Nanobody variants against ApaG

The target is the Co2+/Mg2+ efflux protein ApaG from Thermaceae, possibly a single domain of it: MPIRNDIHVKVEVVYAQAHSRPGQHVFVYFITLENQGHETVQLLRREWFIQDGWGGVVHVEGEGVVGEKPILEPGQLYRYNSFCPLAHPPGLMWGFYTFQNMLGALFRVEIPAFALRLPDAHRTLN

The starting nanobody, numbered sequentially rather than by an antibody scheme: QVQLVESGGGLVQPGGSLRLSCAASGFFLELYSVYWVRQAPGKGPEWLSHMTPLDSEKKYTDSVKGRFTISRDNAKNTLYLQMNSLKPDDTAVYYCVAISDYSPDNKYWGQGTQVTVSS

The two are predicted to dock like this:
């Protein structure tokens, strides 16, 4: 399955202190997808790799994103957000989307790695 | 234990109103994408309305737009569906669904509540 770079992926991450507790830190990630290509495409699947501060890696995959399979026309943006619980920050998260064009051809788009890091004011030095 | 519990269904005359509730326990509903879904006898599921986490964007399918309103009370960890101008075609079991990207196992369904619109 080929990898394409004409679907731009932007990720922003925040720490959700109100939903976090010791041993379960919640990070909310905000995704913006932009079709910078010349053809209409549909997002079909997502794949995530999540590494915590102890080195363990969790692999998640499934259909769509947050229950949607968005269709992006050339120049169109799509935004969604979800969360990741993490036992041992800092962590790292990366992955792939699988898209389909109007002819049924499948391709993957890389999700750039982003850090899951506690805010400096929250971090306790021991 | 994670749970979603719907309530507020019942028998109502055409043109009437109902408010459905979906109480969540064991997780923070506001972090999830939440949906109302209905299933009428002999039909496949119809995804009626969607509310995004934190951003509070609301979406509706054409069959209910203008008649149904989705909302969420984060302090009560509860999702609502206000249903107005009910029609016999709205007769179905109504479910709430909470979905995240984190895991395929993070899709939670309630047990459903029956709505019957009949003279």
């Amino acid at each position: 399955m080929p990898i394409r770079n004409d679907i731009h992926v932007k990720v922003e991450v925040v720490y959700a202190q109100a939903h976090s507790r010791p041993g379960q830190h919640v990070f909310v990630y905000f995704i913006t997808l932009e079709n910078q290509g010349h053809e209409t495409v549909q997002l079909l699947r997502r794949e995530w790799f999540i590494q915590d501060g102890w080195g363990g890696v969790v692999h998640v995959e499934g259909e769509g994103v947050v229950g949607e399979k968005p269709i992006l026309e050339p120049g169109q943006l799509y935004r969604y957000n979800s969360f990741c619980p993490l036992a041992h920050p800092p962590g790292l998260m990366w992955g792939f989307y699988t898209f389909q064009n109007m002819l049924g051809a499948l391709f993957r788009v890389e999700i750039p790695a982003f850090a899951l890091r506690l805010p400096d004011a929250h971090r306790t030095l021991n | 234990q994670v749970q979603l519990v719907e309530s507020g269904g019942g028998l109502v005359q055409p043109g009437g109103s109902l408010r459905l509730s979906c109480a969540a326990s064991g997780f923070f509903l506001e972090l999830y994408s939440v949906y109302w879904v209905r299933q009428a006898p002999g039909k496949g599921p119809e995804w009626l309305s969607h509310m995004t986490p934190l951003d509070s964007e609301k979406k509706y399918t054409d069959s209910v737009k203008g008649r149904f309103t989705i909302s969420r009370d984060n302090a009560k960890n509860t999702l609502y569906l206000q249903m107005n101008s009910l029609k016999p075609d709205d007769t179905a079991v109504y479910y709430c669904v909470a979905i995240s990207d984190y895991s395929p196992d993070n899709k939670y369904w309630g047990q459903g509540t029956q709505v019957t619109v009949s003279s």

All structures and binding effects described here are computed predictions, and none has been measured.

1. The first candidate, p.Glu30Ile in CDR1, is predicted to be severely damaging relative to the starting design. The binder's Glu30 hydrogen-bonds to and rests against His19, in a helix of the target. Isoleucine has no polar side-chain group to keep that bond, which may explain the loss. However, the variant cannot be placed reliably on the target, so its contacts are unknown. The starting design remains the baseline.

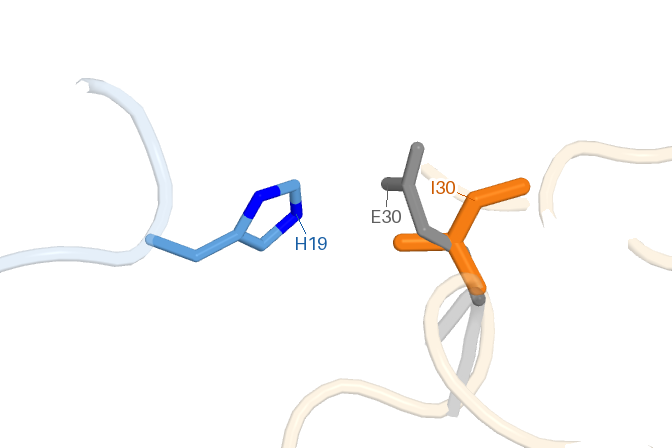
p.Glu30Ile beside target His19, with the variant laid onto the earlier design's pose and the old side chain in gray, the new one in orange and the target in blue. These views use one predicted model apiece and draw its polar contacts as dashes; a bond that most other predictions lack is treated as absent in the text.

2. With p.Tyr35His in CDR1, predicted affinity is essentially unchanged. Tyr35 hydrogen-bonds to a target loop at the Val66 backbone and at Glu68. Histidine keeps the first bond, loses the second and lies against target Gly67. Elsewhere, binder Ser33 gains packing and a backbone bond at Val66, and binder Lys59 forms a salt bridge with Glu68. Either polar ring seems able to serve this loop, and the baseline keeps tyrosine.

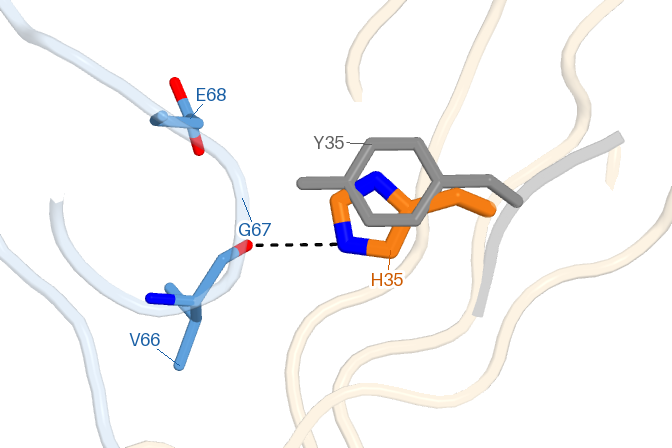
p.Tyr35His with target Val66, Gly67 and Glu68.

3. The CDR2 change p.Leu54Ile outperforms the baseline in silico. Leu54 packs against Val28 on a target strand, whereas isoleucine only grazes Val28, Phe30 and Asn81. New packing appears elsewhere, between binder Leu31 and target Val26 and between binder Ser33 and target Val66. The contacts at position 54 do not explain the gain, though a small resettling of the neighboring loops might. This candidate becomes the baseline.

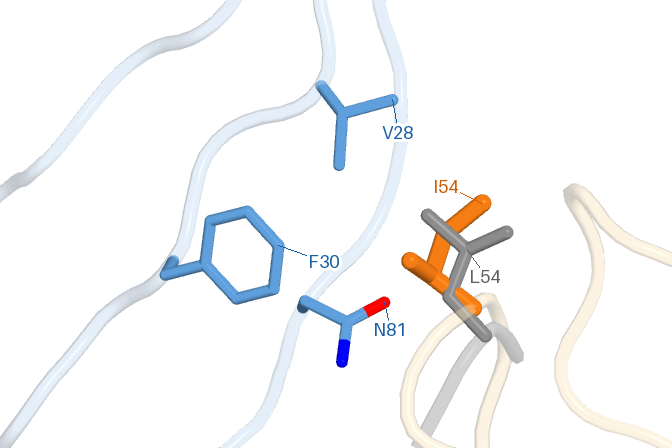
p.Leu54Ile with target Val28, Phe30 and Asn81.

4. Predicted affinity is lower for p.Ile54Met at the same CDR2 position. Of isoleucine's light contacts with target Val28, Phe30 and Asn81, methionine retains only the last. The adjacent binder Pro53 also loses a hydrogen bond from its backbone to Asn81. A flexible, unbranched side chain may sit less well on these strands than a compact, branched one. Ile54 stays.

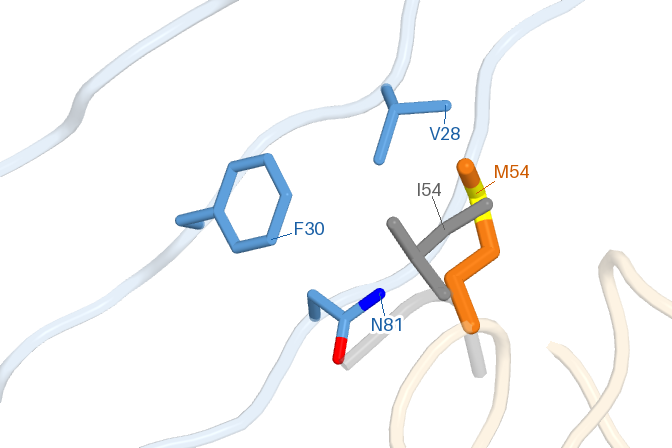
p.Ile54Met with target Val28, Phe30 and Asn81.

5. The CDR3 pair p.Asp101Asn + p.Ser103Asp underperforms in silico. In the baseline, Asp101 forms a salt bridge with target Arg46 and hydrogen bonds with target Tyr29, Trp48 and Tyr80. Neutral asparagine gives these up. It keeps the main-chain bonds to target Arg46 and Ser82, and adds some packing and a bond to the target's Val66 backbone.

At position 103, the backbone bond from serine to Arg46 disappears and aspartate only skims Arg46 and target Val60, while binder Pro104 gains contact with target Glu61. Removing a well-coordinated carboxylate is a plausible cause of the decline, but the two changes are not separated. Neither is kept.

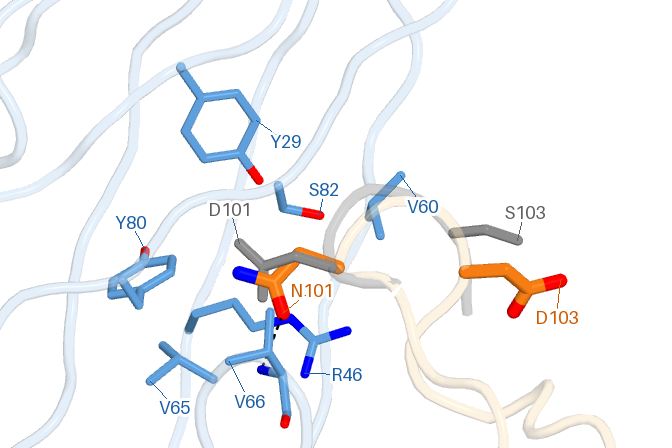
p.Asp101Asn + p.Ser103Asp with target Tyr29, Arg46, Val60, Val65, Val66, Tyr80 and Ser82.

6. In CDR1, p.Glu30Asp + p.Ser33His is predicted to be advantageous. The shorter Asp30 preserves the hydrogen bond to target His19 and also packs against it. His33 lies on target Val66, as serine does, and additionally bonds to the backbone of target Asn81, so the larger ring links a loop and a strand of the target. That link may offset the loss of binder Tyr35's bond to Glu68 and of binder Pro53's bond and packing with Asn81. This candidate alone cannot apportion the credit, and both changes enter the baseline.

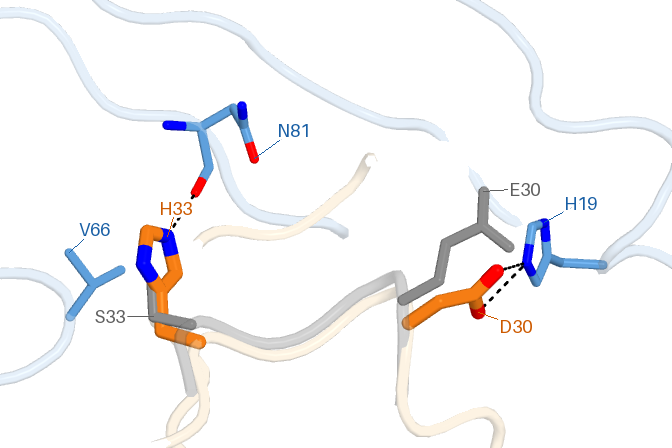
p.Glu30Asp + p.Ser33His with target His19, Val66 and Asn81.

7. Predicted affinity is higher with p.Tyr102Leu in CDR3. Tyrosine lies along target Phe83, Cys84 and Pro85. Leucine keeps Cys84 and exchanges the other two for Trp48 and Ile50, both on a target strand. These side chains form a hydrophobic patch, which a compact aliphatic residue probably fits better than a broad ring bearing a hydroxyl. Leu102 is carried forward.

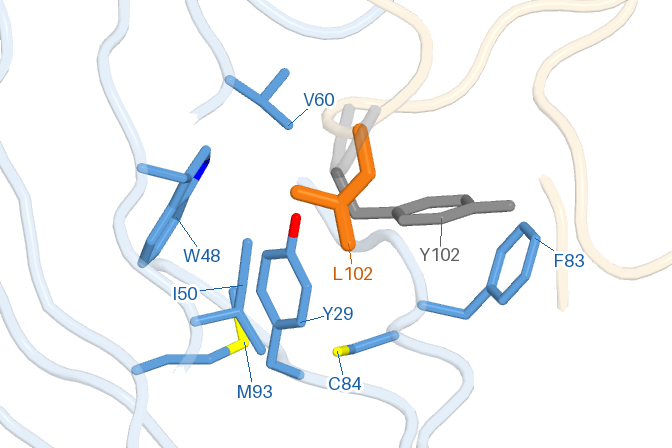
p.Tyr102Leu with target Tyr29, Trp48, Ile50, Val60, Phe83, Cys84 and Met93.

8. The candidate p.Tyr35Thr + p.Leu102Glu, spanning CDR1 and CDR3, is predicted to be damaging. Threonine loses Tyr35's bond to the target's Val66 backbone and makes no lasting contact, presumably because it is too short. Glu102 abandons target Trp48, Ile50 and Cys84 and touches only Phe83, as might be expected of a charge beside a nonpolar patch.

The effects spread. Binder His50 loses its bond to target Glu68, binder Ile54 leaves target Val28, and binder Asp101 loses its bond to target Tyr29 while gaining contacts with Arg46, Val65 and the Val66 backbone. Either change could be responsible, and the baseline stands.

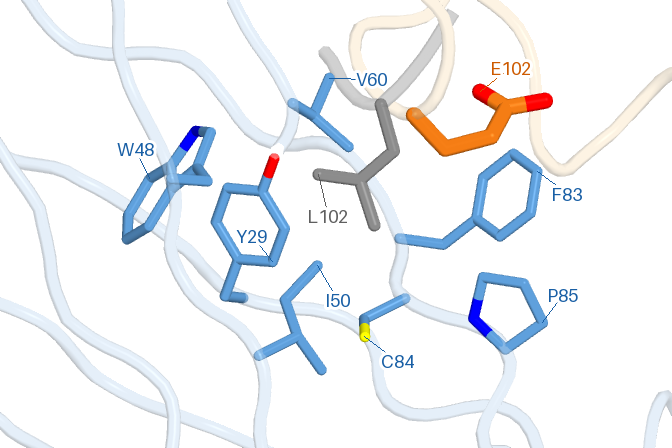
The p.Leu102Glu change of this pair, with target Tyr29, Trp48, Ile50, Val60, Phe83, Cys84 and Pro85.

9. Combining p.Pro53Ala in CDR2 with p.Ser100Ala in CDR3 outperforms the baseline in silico. Pro53 is by now only in glancing contact with target Asn81, and alanine restores a backbone hydrogen bond to it. Ala100 rests on target Phe83 as serine does, but without a hydroxyl next to the aromatic ring. Binder Asp101 gains packing on target Arg46 and a bond to the Val66 backbone, while binder Ser103 loses its backbone bond to Arg46. A better-seated CDR2 or a less polar contact with Phe83 could each contribute. Both alanines join the baseline.

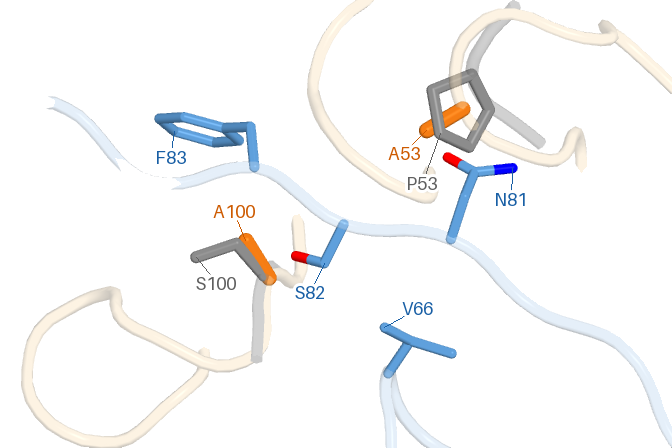
p.Pro53Ala + p.Ser100Ala with target Val66, Asn81, Ser82 and Phe83.

10. The CDR2 reversion p.Ile54Leu is predicted to be tolerated, with no clear gain or loss. Both isomers pack against target Val28 in this background. The advantage of isoleucine in candidate 3 therefore seems to depend on the surrounding residues, and either branched side chain now serves. The baseline retains Ile54.

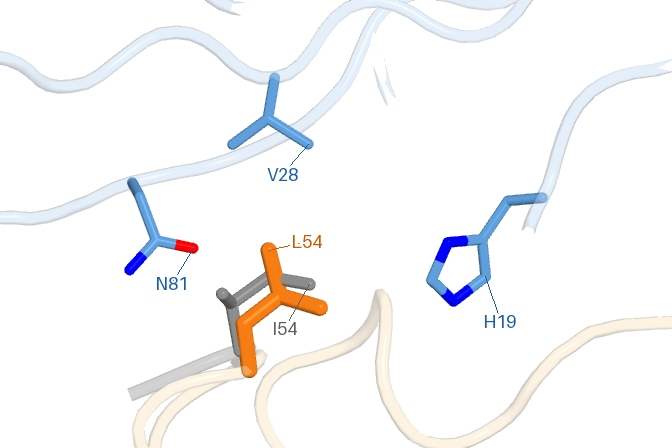
p.Ile54Leu with target His19, Val28 and Asn81.

11. Predicted affinity is much lower for p.Leu31Tyr in CDR1. Leucine sits among target His19, Val26 and Phe83. Tyrosine keeps all three, also reaches target Ala16 and Val28, and hydrogen-bonds to His19. However, binder Asp30 loses both its bond and its packing with His19. The bulky ring appears to displace its neighbor from that histidine, a cost that the wider contact surface does not repay. Leu31 remains.

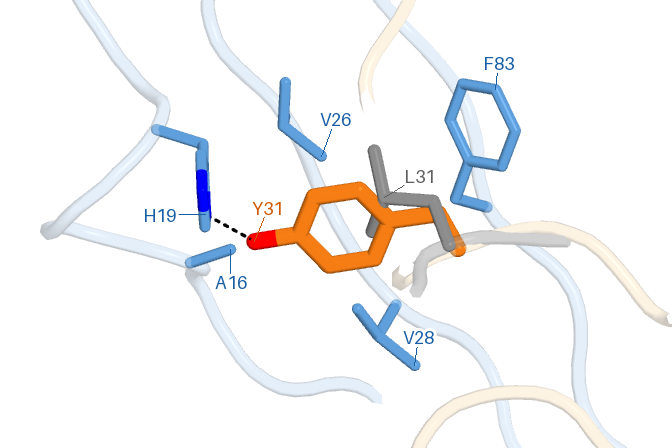
p.Leu31Tyr with target Ala16, His19, Val26, Val28 and Phe83.

12. Reverting CDR1 with p.Asp30Glu leaves predicted affinity about where it was. Glutamate keeps the hydrogen bond to target His19, though not aspartate's packing against it. Together with candidate 1, this suggests that the carboxylate matters more than the length of the side chain. It also points indirectly to His33 as the more useful half of candidate 6, although the background has since changed. Asp30 stays in the baseline.

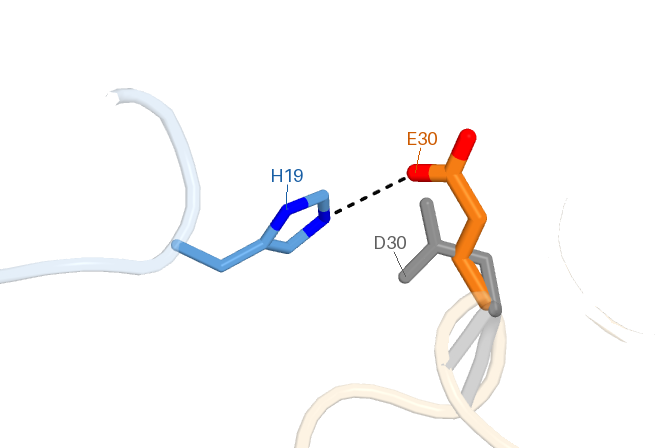
p.Asp30Glu with target His19.

13. The CDR2 change p.Ala53Asn underperforms by a wide margin in silico. Alanine bonds to target Asn81 through its backbone, and asparagine replaces this with a side-chain bond to the same residue. That exchange does not account for so large a drop. One possibility is that the bigger polar group is awkward to accommodate where the binder's main chain approaches the strand. Ala53 is retained.

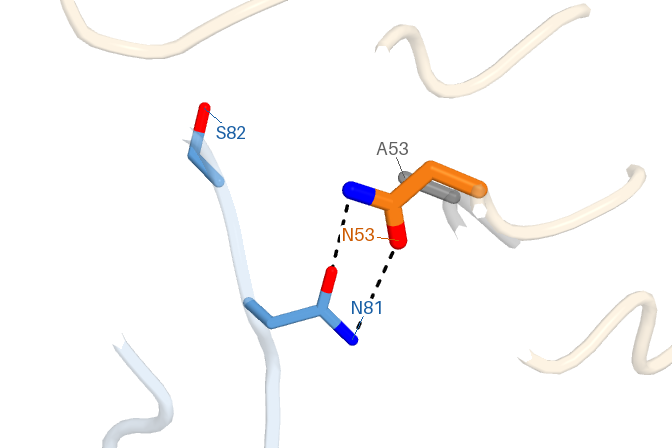
p.Ala53Asn with target Asn81 and Ser82.

14. Replacing the CDR1 tyrosine through p.Tyr35Leu is predicted to be damaging. The hydrogen bond to the target's Val66 backbone is lost, and leucine finds no stable contact in its place. Tyrosine and histidine both make this bond and fare alike, whereas leucine and threonine do not make it. The position thus seems to need a hydrogen-bonding group with enough reach. The baseline keeps Tyr35.

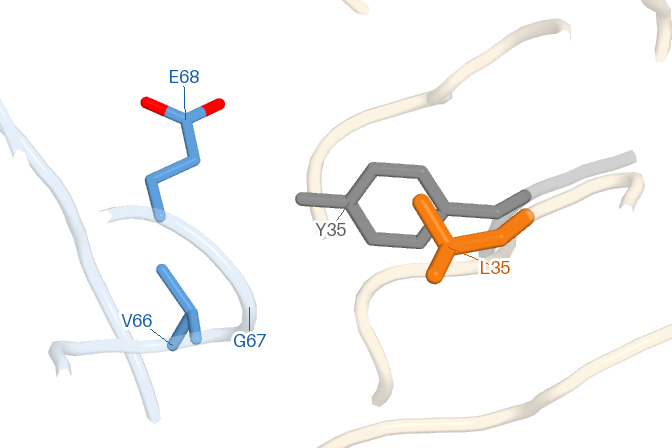
p.Tyr35Leu with target Val66, Gly67 and Glu68.

15. For p.Tyr32Asp + p.Ile99Pro, in CDR1 and CDR3, predicted affinity is far lower. Asp32 still touches target Phe83 and adds packing and a hydrogen bond with Ser82, but it puts a charge where an aromatic ring lay. Pro99 keeps isoleucine's contacts with target Val66 and Gly67 while constraining the backbone.

Around them, binder Phe27 and Phe28 come into contact with Phe83, and binder Leu31 shifts from target Val26 to Val28. Binder His33 and Ala53 both lose their bonds to Asn81. This rearrangement may underlie the decline, though it cannot be assigned to one change. Neither is kept.

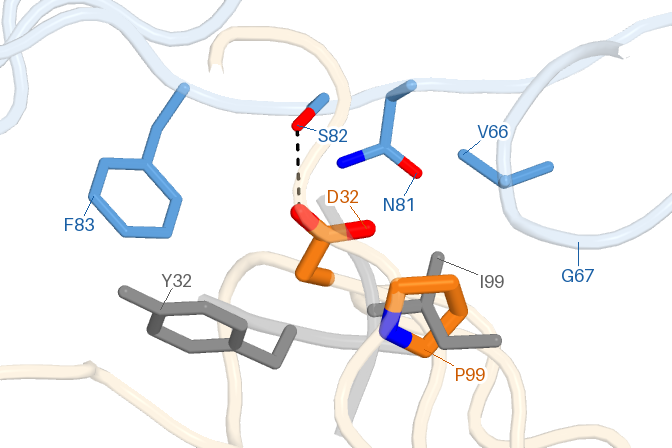
p.Tyr32Asp + p.Ile99Pro with target Val66, Gly67, Asn81, Ser82 and Phe83.

The best design overall is candidate 9, which carries p.Glu30Asp + p.Ser33His + p.Pro53Ala + p.Leu54Ile + p.Ser100Ala + p.Tyr102Leu. It far outperforms the starting design in silico, and its interface is modelled with confidence.

Final sequence: QVQLVESGGGLVQPGGSLRLSCAASGFFLDLYHVYWVRQAPGKGPEWLSHMTAIDSEKKYTDSVKGRFTISRDNAKNTLYLQMNSLKPDDTAVYYCVAIADLSPDNKYWGQGTQVTVSS

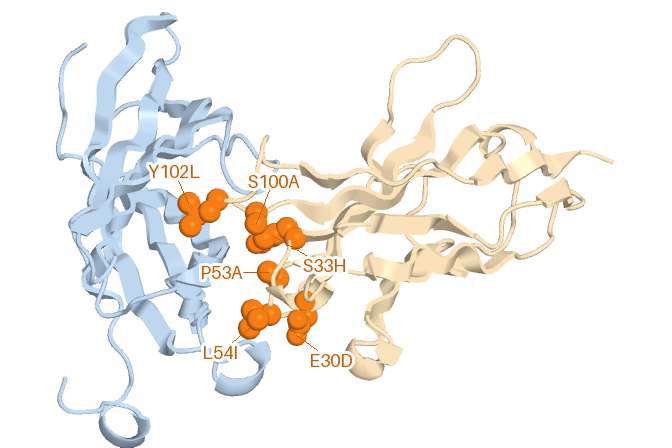
The whole final complex, with the target in pale blue, the binder in pale orange and the side chains that differ from the start as orange spheres.

Against ApaG, the predictions favor a CDR3 that sets a carboxylate beside a hydrophobic side chain. Binder Asp101 pairs with target Arg46 and bonds to Tyr29, Trp48 and Tyr80, while binder Leu102 covers target Trp48, Ile50, Cys84 and Met93. Binder Leu31, Tyr32 and Ala100 provide largely nonpolar cover for target Phe83, and isoleucine or leucine at binder position 54 suits target Val28.

The favored polar contacts are an acid of either length at binder position 30 for target His19, tyrosine or histidine at 35 for the target's Val66 backbone, and His33 with a small Ala53 for target Asn81. Binder Ile99 packs on the target loop at Val66 and Gly67, and binder His50 and Lys59 engage its Glu68.

The predictions argue against isoleucine at binder position 30, tyrosine at 31, leucine at 35, asparagine at 53 and methionine at 54. With less certainty, since these were tested only in pairs, they also disfavor neutralizing Asp101, placing an acid at 32, 102 or 103, and using threonine at 35 or proline at 99.